The target is a histidine kinase from Hyphomicrobiales, possibly a single domain of it: MDMNTAPIFAPPDNPCELRGDHRPVDLVFLSRQTGGDRALEEEVLRLFAKQAAMLGDDLRTLTDNEQRKRQAHTLKGAARAIGAFGLADHALQIETEPDNPAPVTALLREVGTVRDYIASLLR

The starting binder is a nanobody of 117 residues: EVQLVESGGGLVQPGGSLRLSCAASGGTSDNDFTGWFRQAPGKEREFVAAIATDSGSTAYADSVKGRFTISADNSKNTAYLQMNSLKPEDTAVYYCAKLNPAFTFDWGQGTLVTVSS

This is the structural model for those sequences.
């Protein structure tokens, strides 16, 4: 763990999380991660919406279990970094059981929900 | 993996200008997000500016709007921070960073900017 350059975003897999609202993205958490800088928040959210769509498409189409596990792990970490904890939970299910196709539909639905929410924040 | 080399820091008078460069090498995607952050002695690292190098979309902290301009040269994998109208409170170590797919930053080692009479 880097002491002086601790990431602005919380590390993945850290259980320290705030669950005060049920929004697709916990904005209190995100504000803490960005130091309250709105310009940074907006660019991070825009980038995340793009990345989540790409990783979701990978999880729909990839057949190799190792690739699916890696992509799910990446999506889980990214979602936790921005406060999309529900999406991260869906990604964890796929990471844990990469040969089980059943969780993919729920994950893709949540990706859509998160992306719509971000779009409403960015107008 | 990703290597970031900052340059262009130095000592400058208030009202002066500096241009910082951040050259990147290694595996990065075409949709790279490159940012500049700074850390003054005894303070937390703070955001300064960012550019999405694919789209050219930019963002700035309020404290630097109108004075700083971020740009990129994709052919050189280099981002630039033009700093004009510098003030003593801009004194800091400036870090460039690139956002990886897991949404953590890869950081350079920093370049010192000192604004003093």
């Amino acid at each position: 763990m880097d002491m002086n350059t601790a990431p602005i975003f919380a590390p993945p897999d850290n259980p320290c999380e705030l669950r005060g609202d049920h929004r697709p993205v916990d904005l209190v958490f995100l504000s803490r991660q960005t130091g309250g800088d709105r310009a940074l928040e907006e660019e991070v959210l825009r980038l995340f919406a793009k990345q989540a769509a790409m990783l979701g498409d990978d999880l729909r189409t990839l057949t190799d279990n190792e690739q699916r596990k890696r992509q799910a792990h990446t999506l889980k970490g990214a979602a936790r970094a921005i406060g999309a904890f529900g999406l991260a939970d869906h990604a964890l299910q796929i990471e844990t059981e990469p040969d089980n196709p059943a969780p993919v539909t729920a994950l893709l639905r949540e990706v859509g929900t998160v992306r719509d929410y971000i779009a409403s924040l960015l107008r | 993996e990703v290597q970031l080399v900052e340059s262009g820091g130095g000592l400058v008078q208030p009202g002066g200008s500096l241009r910082l460069s951040c050259a990147a090498s290694g595996g990065t995607s075409d949709n790279d997000f490159t940012g500049w952050f700074r850390q003054a002695p005894g303070k937390e690292r703070e955001f300064v500016a960012a550019i999405a190098t694919d789209s050219g979309s930019t963002a700035y902290a309020d404290s630097v709007k109108g004075r700083f301009t971020i740009s990129a040269d994709n052919s050189k994998n280099t981002a630039y921070l033009q700093m004009n109208s510098l003030k003593p409170e801009d004194t800091a170590v400036y870090y460039c960073a690139k956002l990886n797919p897991a949404f953590t930053f890869d950081w350079g080692q920093g370049t010192l900017v000192t604004v003093s009479s």

The site is mostly helical. Target Leu40, Val44, Leu47, Phe48, Ala78 and Ile82 provide nonpolar surface, as do Ile8 and Phe9 on a loop. Its polar residues include Glu43, Arg46, Lys50, Gln51 and Thr74. The nanobody meets the site with its three variable loops, CDR1, CDR2 and CDR3, and with framework residues Phe37 and Phe47. Numbering is sequential along each chain and follows no antibody scheme.

All structures and binding effects here are computed predictions, and none come from measurement. Each trial makes substitutions in the best design so far, called the template, and is compared with it.

## Trial 1: A59Y

Under A59Y, the predicted affinity moves downward. Binder Ala59, in CDR2, rests against target Ala39 and Glu43. The tyrosine variant cannot be placed reliably on the target, so its contacts are unknown, but a rigid ring may fit poorly where a methyl group sits. The starting design remains the template.

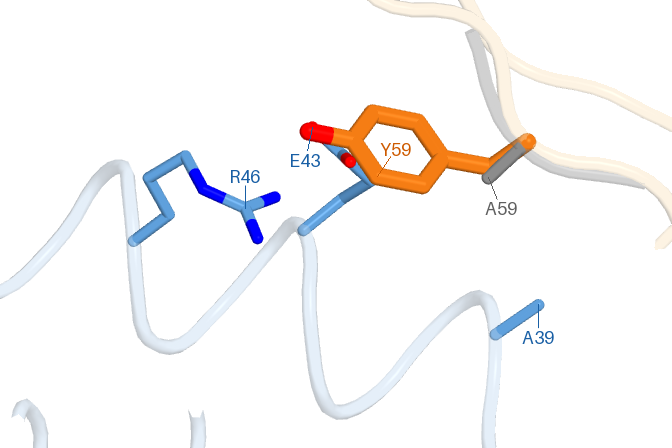
A59Y laid onto the template's pose near target Ala39, Glu43 and Arg46, with the old side chain gray, the new one orange and target residues blue. Dashes in these pictures mark polar contacts in a single prediction; the text follows the consensus of the predictions, so the two can differ.

## Trial 2: D54E and A102P

For the D54E and A102P variant, we'd expect binding to be much weaker than the template's. Binder Asp54, in CDR2, forms a salt bridge with target Lys50, while Ala102 in CDR3 grazes target Thr74, Gly77, Ala78 and Ala81. The variant has no dependable pose. Glutamate may carry the charge too far out, or proline may distort CDR3. Neither is kept.

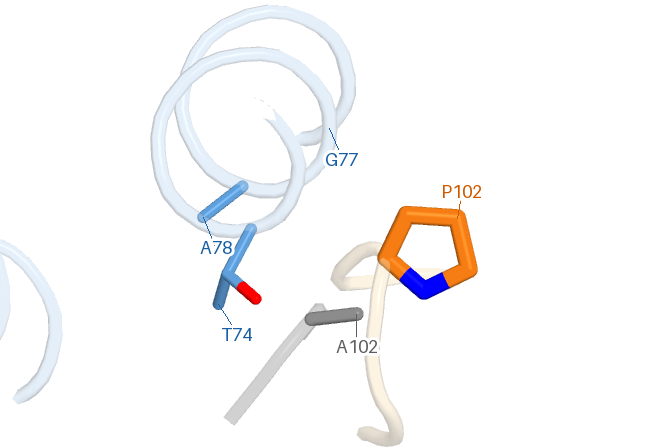
A102P beside target Thr74, Gly77 and Ala78.

## Trial 3: F103Y and F105W

If F103Y and F105W go ahead, the template is predicted to be the better binder by far. In CDR3, Phe103 nestles among target Val44, Leu47, Phe48, Gln51, Ala78 and Ile82, and Phe105 lies against target Phe9. The variant's placement is uncertain. A hydroxyl may be costly in the mostly nonpolar pocket, though its effect cannot be separated from that of the larger ring at 105. Both are dropped.

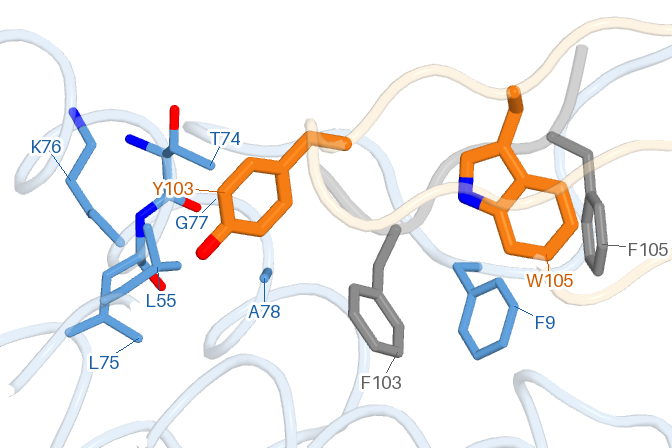
F103Y and F105W laid onto the template's pose, with target residues including Phe9, Thr74 and Ala78.

## Trial 4: A102N and F103Y

With A102N and F103Y, predicted binding suffers. An amide replaces the methyl group near target Thr74 and Ala78, and the pocket's phenylalanine again gains a hydroxyl. No trustworthy new contacts emerge. Two losses sharing F103Y cast suspicion on the tyrosine, although neither isolates it. The template stands.

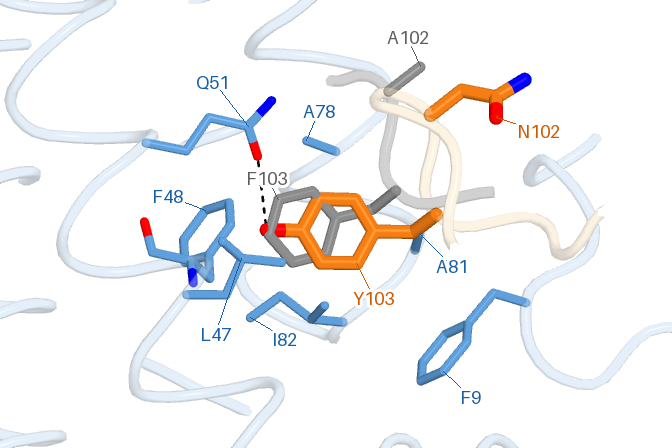
A102N and F103Y, with target residues including Leu47, Phe48, Gln51 and Ile82.

## Trial 5: N31Y and F105V

Under N31Y and F105V, the computed affinity falls steeply. Binder Asn31, in CDR1, only brushes target Leu47, whereas Phe105 meets the ring of target Phe9. Valine may be too short to replace that aromatic contact, or tyrosine may crowd CDR1. Without a reliable pose both explanations stay open, and the pair is discarded.

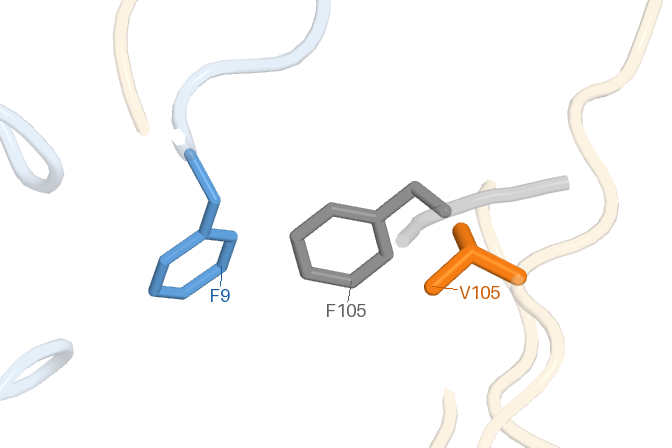
F105V laid onto the template's pose beside target Phe9.

## Trial 6: S57T

For the S57T variant, we'd expect far weaker binding than the template's. Binder Ser57, in CDR2, makes a hydrogen bond to target Glu43. Threonine retains the hydroxyl, yet the variant finds no convincing position on the target. Its extra methyl group may crowd the contact or turn the hydroxyl away, since branching near the backbone restricts rotation. Serine stays.

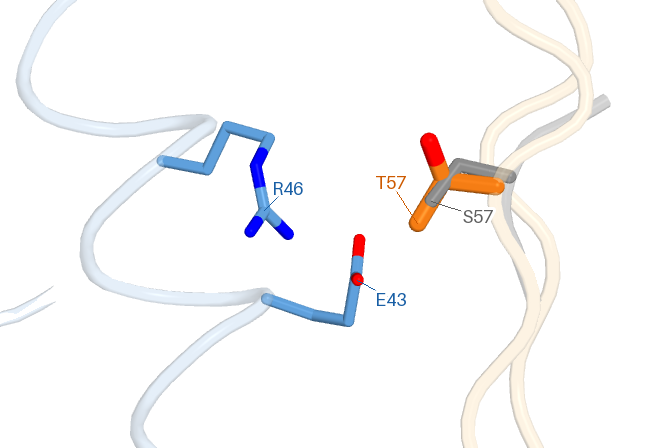
S57T laid onto the template's pose near target Glu43 and Arg46.

## Trial 7: L99P

If L99P goes ahead, the template is expected to remain much the better binder. Leu99, in the binder's CDR3, leans on target Leu47. Proline shortens that nonpolar reach, removes a backbone NH and constrains the loop. Any of these could matter, and the variant's pose is too uncertain to say which. It is set aside.

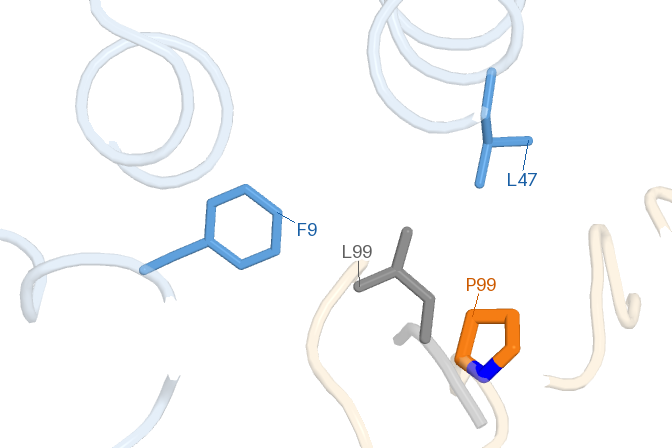
L99P laid onto the template's pose near target Phe9 and Leu47.

## Trial 8: L99I

With L99I, modelled binding suffers badly. Isoleucine matches leucine in size and nonpolar character, but no reliable pose shows it taking over the contact with target Leu47. Taken with the proline result, this suggests that position 99 depends on leucine's shape or backbone preferences. Leu99 is retained.

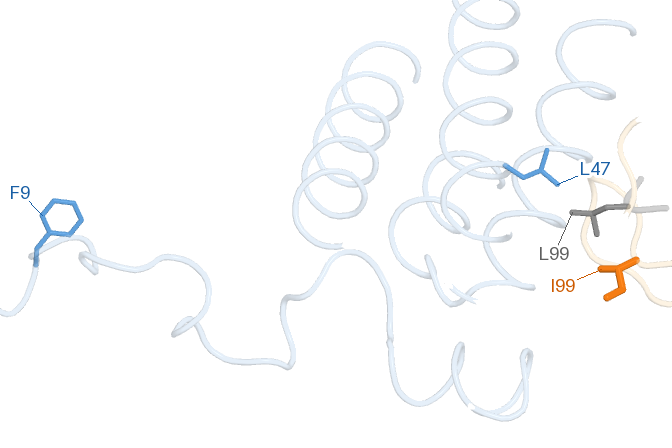
L99I beside target Phe9 and Leu47.

## Trial 9: T58H and A59M

Under T58H and A59M, the predicted affinity hardly moves. In CDR2, Thr58 skims target Glu43, while His58 has no lasting target contact. Met59 keeps alanine's contact with Glu43 but loses target Ala39. Meanwhile binder Ala52 settles against Glu43 and binder Ser55 gains a hydrogen bond to it. The gains and losses plausibly cancel, and the template is unchanged.

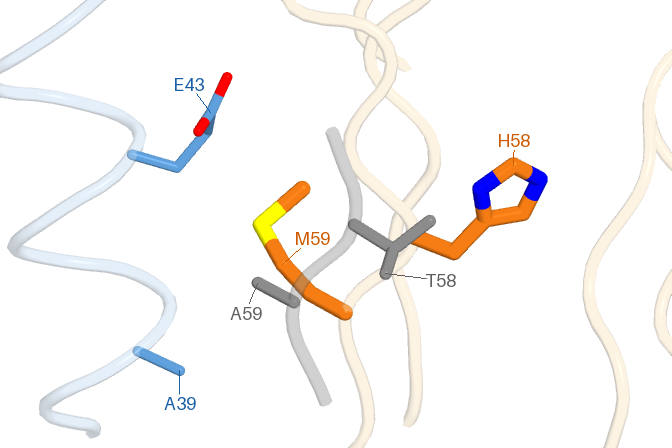
T58H and A59M with target Ala39 and Glu43.

## Trial 10: A59R

For the A59R variant, we'd expect binding to be much weaker than the template's. Binder Ala59 touches target Ala39 and Glu43, so arginine might seem to have an acidic partner waiting, but no well-defined complex results. Its bulk, or repulsion from target Arg46, may interfere. Since methionine is tolerated alongside T58H, size alone is an incomplete explanation. Alanine stays.

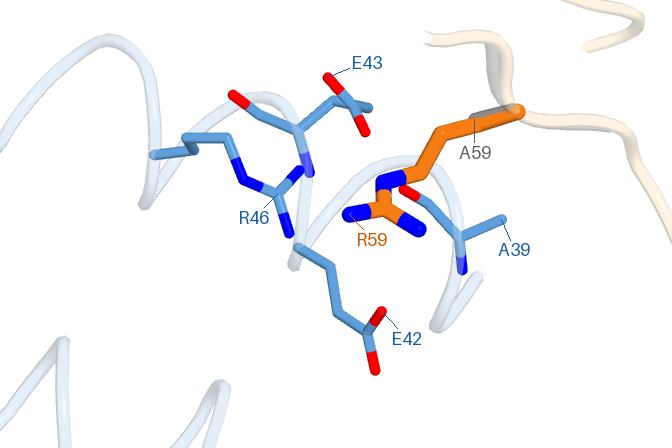
A59R laid onto the template's pose among target Ala39, Glu42, Glu43 and Arg46.

## Trial 11: D54G and A102P

If D54G and A102P go ahead, the template is predicted to bind far better than the variant. Glycine removes the carboxylate that pairs with target Lys50, and proline again replaces the alanine near target Thr74 and Ala78. The new contacts cannot be established. Both A102P trials also alter Asp54, so either position could account for the losses. Neither substitution is carried forward.

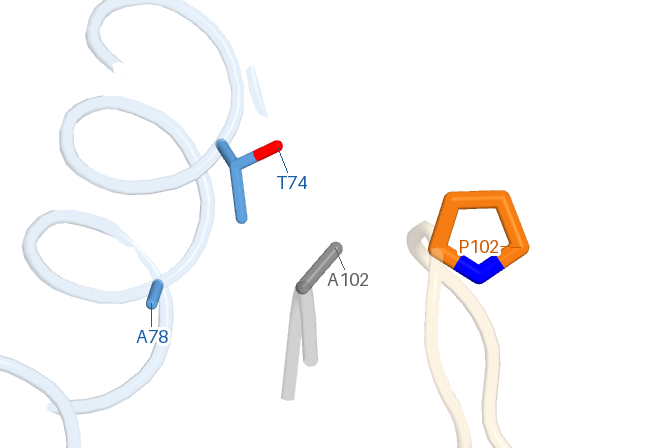
A102P laid onto the template's pose near target Thr74 and Ala78.

## Trial 12: N31T and P101L

With N31T and P101L, predicted binding improves. Binder Thr31 keeps asparagine's light touch on target Leu47 and also brushes Gln51. In CDR3, Pro101 only grazes target Thr74 and Ala78, whereas Leu101 makes a backbone hydrogen bond to Gln51. Replacing proline frees the backbone and restores an NH, which may permit this bond, though the gain cannot be assigned to either substitution alone. Both enter the template.

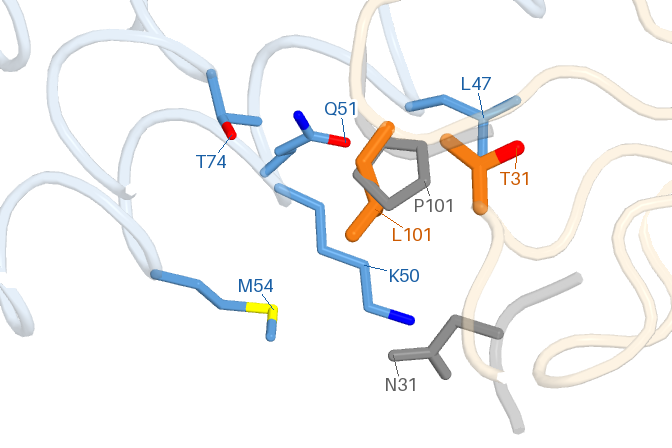
N31T and P101L, with target residues including Leu47, Gln51 and Thr74.

## Trial 13: S57R

Under S57R, the computed affinity moves upward. In the current template, binder Ser57 makes only glancing contact with target Glu43. Arg57 lies along both Glu43 and target Arg46, and forms a salt bridge with the glutamate. The two arginines bring like charges close together, but the ion pair and added packing apparently outweigh that cost. S57R is carried forward.

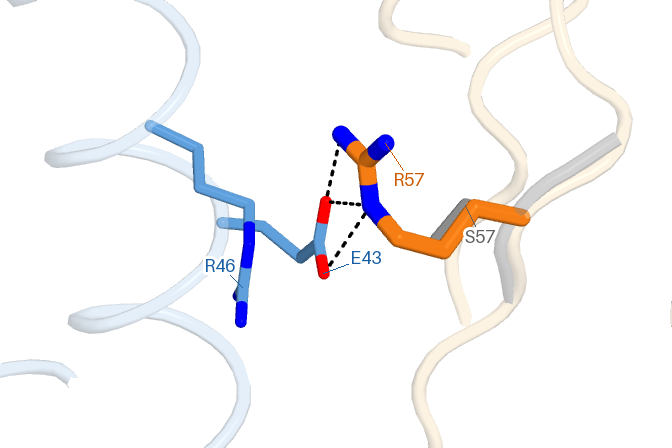
S57R with target Glu43 and Arg46, the previous binder laid onto the new pose.

## Trial 14: F105W

For the F105W variant, we'd expect binding to be stronger than the template's. By this stage binder Phe105 has no consistent target contact. Trp105 just reaches target Leu40, and binder Phe33, in CDR1, gains packing against target Glu43. These modest changes explain the result only partly; the larger ring may help seat the loops. Trp105 joins the template. Its success alone points further toward F103Y as the problem in trial 3, although the templates differ.

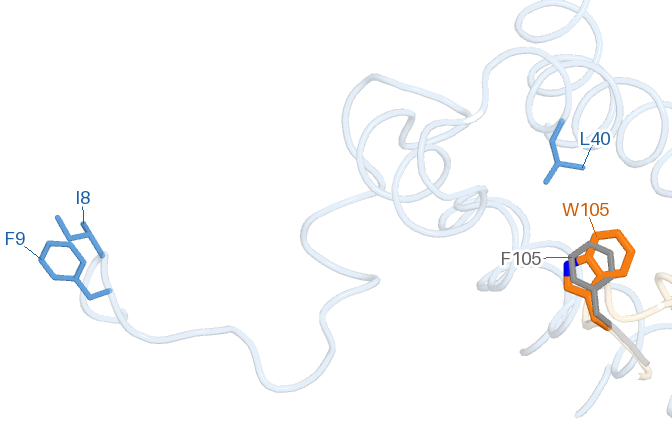
F105W near target Ile8, Phe9 and Leu40.

## Trial 15: F33L

If F33L goes ahead, the template is predicted to be roughly matched as a binder. Binder Phe33 spans target Leu40, Glu43 and Leu47. The smaller leucine holds the last two and gives up Leu40, which binder Trp105 now presses against. One nonpolar side chain seems to cover for another. With no clear gain, Phe33 stays.

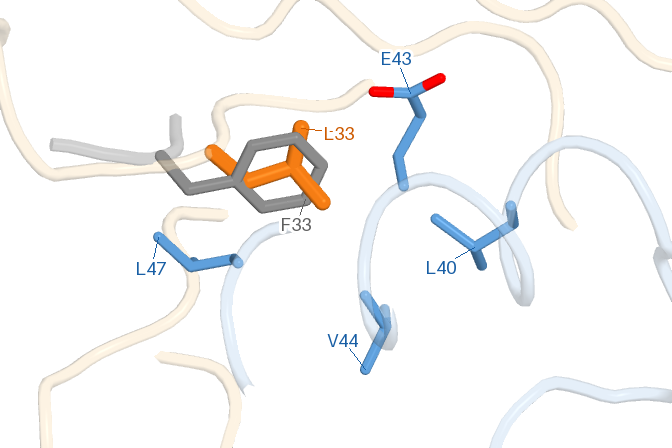
F33L among target Leu40, Glu43, Val44 and Leu47.

## Trial 16: R57Y

With R57Y, modelled binding suffers heavily. Binder Arg57 offers both packing along target Glu43 and Arg46 and a charge to pair with Glu43. Tyrosine is neutral and less flexible, and the variant has no reliable placement. Loss of the salt bridge is a likely cause, perhaps with a poor fit for the ring. Arginine is retained.

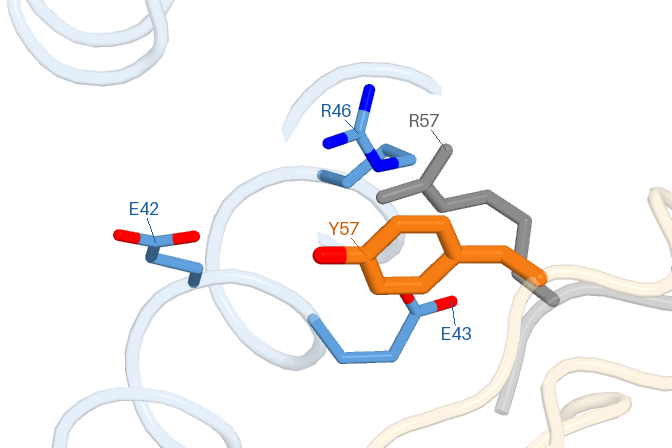
R57Y near target Glu42, Glu43 and Arg46.

## Trial 17: R57M

Under R57M, the predicted affinity drops sharply. Methionine is long and flexible and would avoid repulsion from target Arg46, but it cannot form the salt bridge to Glu43, and its pose is unresolved. Across serine, threonine, tyrosine, methionine and arginine, the simplest reading is that position 57 needs a well-aimed polar partner for Glu43, preferably a charged one. The template stands.

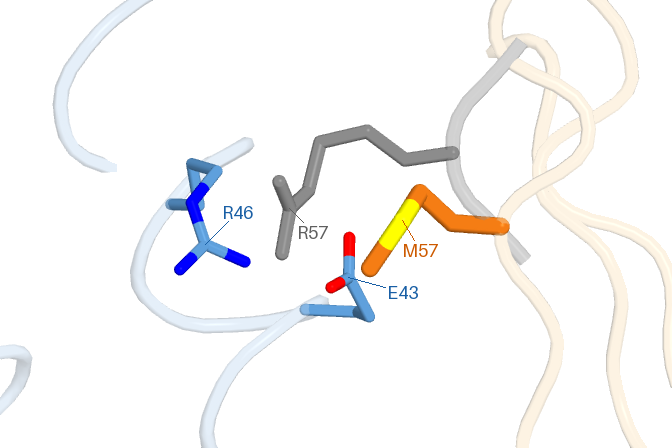
R57M beside target Glu43 and Arg46.

## Trial 18: A102E

For the A102E variant, we'd expect stronger binding than the template's. Binder Ala102 lightly touches target Thr74, Gly77, Ala78 and Ala81, while Glu102 makes firmer contact with Thr74. No salt bridge appears, so the benefit may come from the longer side chain's reach, and the role of its charge is unclear. Glu102 is kept.

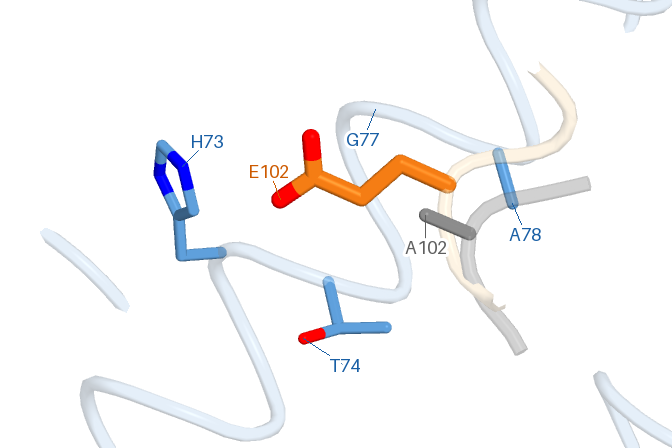
A102E with target His73, Thr74, Gly77 and Ala78.

## The resulting design and what the target favors

The best design carries N31T, S57R, P101L, A102E and F105W. It is predicted to bind far better than the starting nanobody, with a confidently modelled interface.

Its sequence is: EVQLVESGGGLVQPGGSLRLSCAASGGTSDTDFTGWFRQAPGKEREFVAAIATDSGRTAYADSVKGRFTISADNSKNTAYLQMNSLKPEDTAVYYCAKLNLEFTWDWGQGTLVTVSS

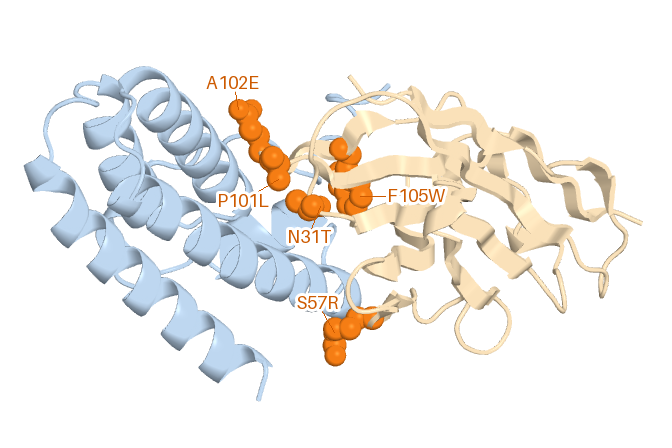
The whole final complex, with the target pale blue, the binder pale orange and the side chains that differ from the start as orange spheres.

The predictions favor a nonpolar core built around binder Phe103, in the pocket of target Val44, Leu47, Phe48, Gln51, Ala78 and Ile82. Binder Phe33, Phe37 and Phe47 gather around target Leu40. Leucine serves about equally well at 33, and the two framework positions are untested. Leucine is preferred at 99 and tryptophan at 105. Both lie against target Phe9 in the final model, though their partners vary between models.

Around that core, the favored design pairs opposite charges: binder Arg57 with target Glu43, and binder Asp54 with target Lys50. The evidence is firmer for Arg57, because Asp54 is never changed alone. Alanine suits position 59 beside target Ala39, and glutamate at 102 reaches target Thr74. Binder Thr31 and Leu101 are favored as a pair.

The predictions argue against tyrosine or arginine at 59, proline or isoleucine at 99, and threonine, tyrosine or methionine at 57. More tentatively, since they are tried only in pairs, they disfavor tyrosine at 31 or 103, proline at 102, valine at 105 and replacement of Asp54. Even substitutions as conservative as S57T and L99I carry large predicted costs, so a side chain for this site should be chosen for its shape as well as its chemical class.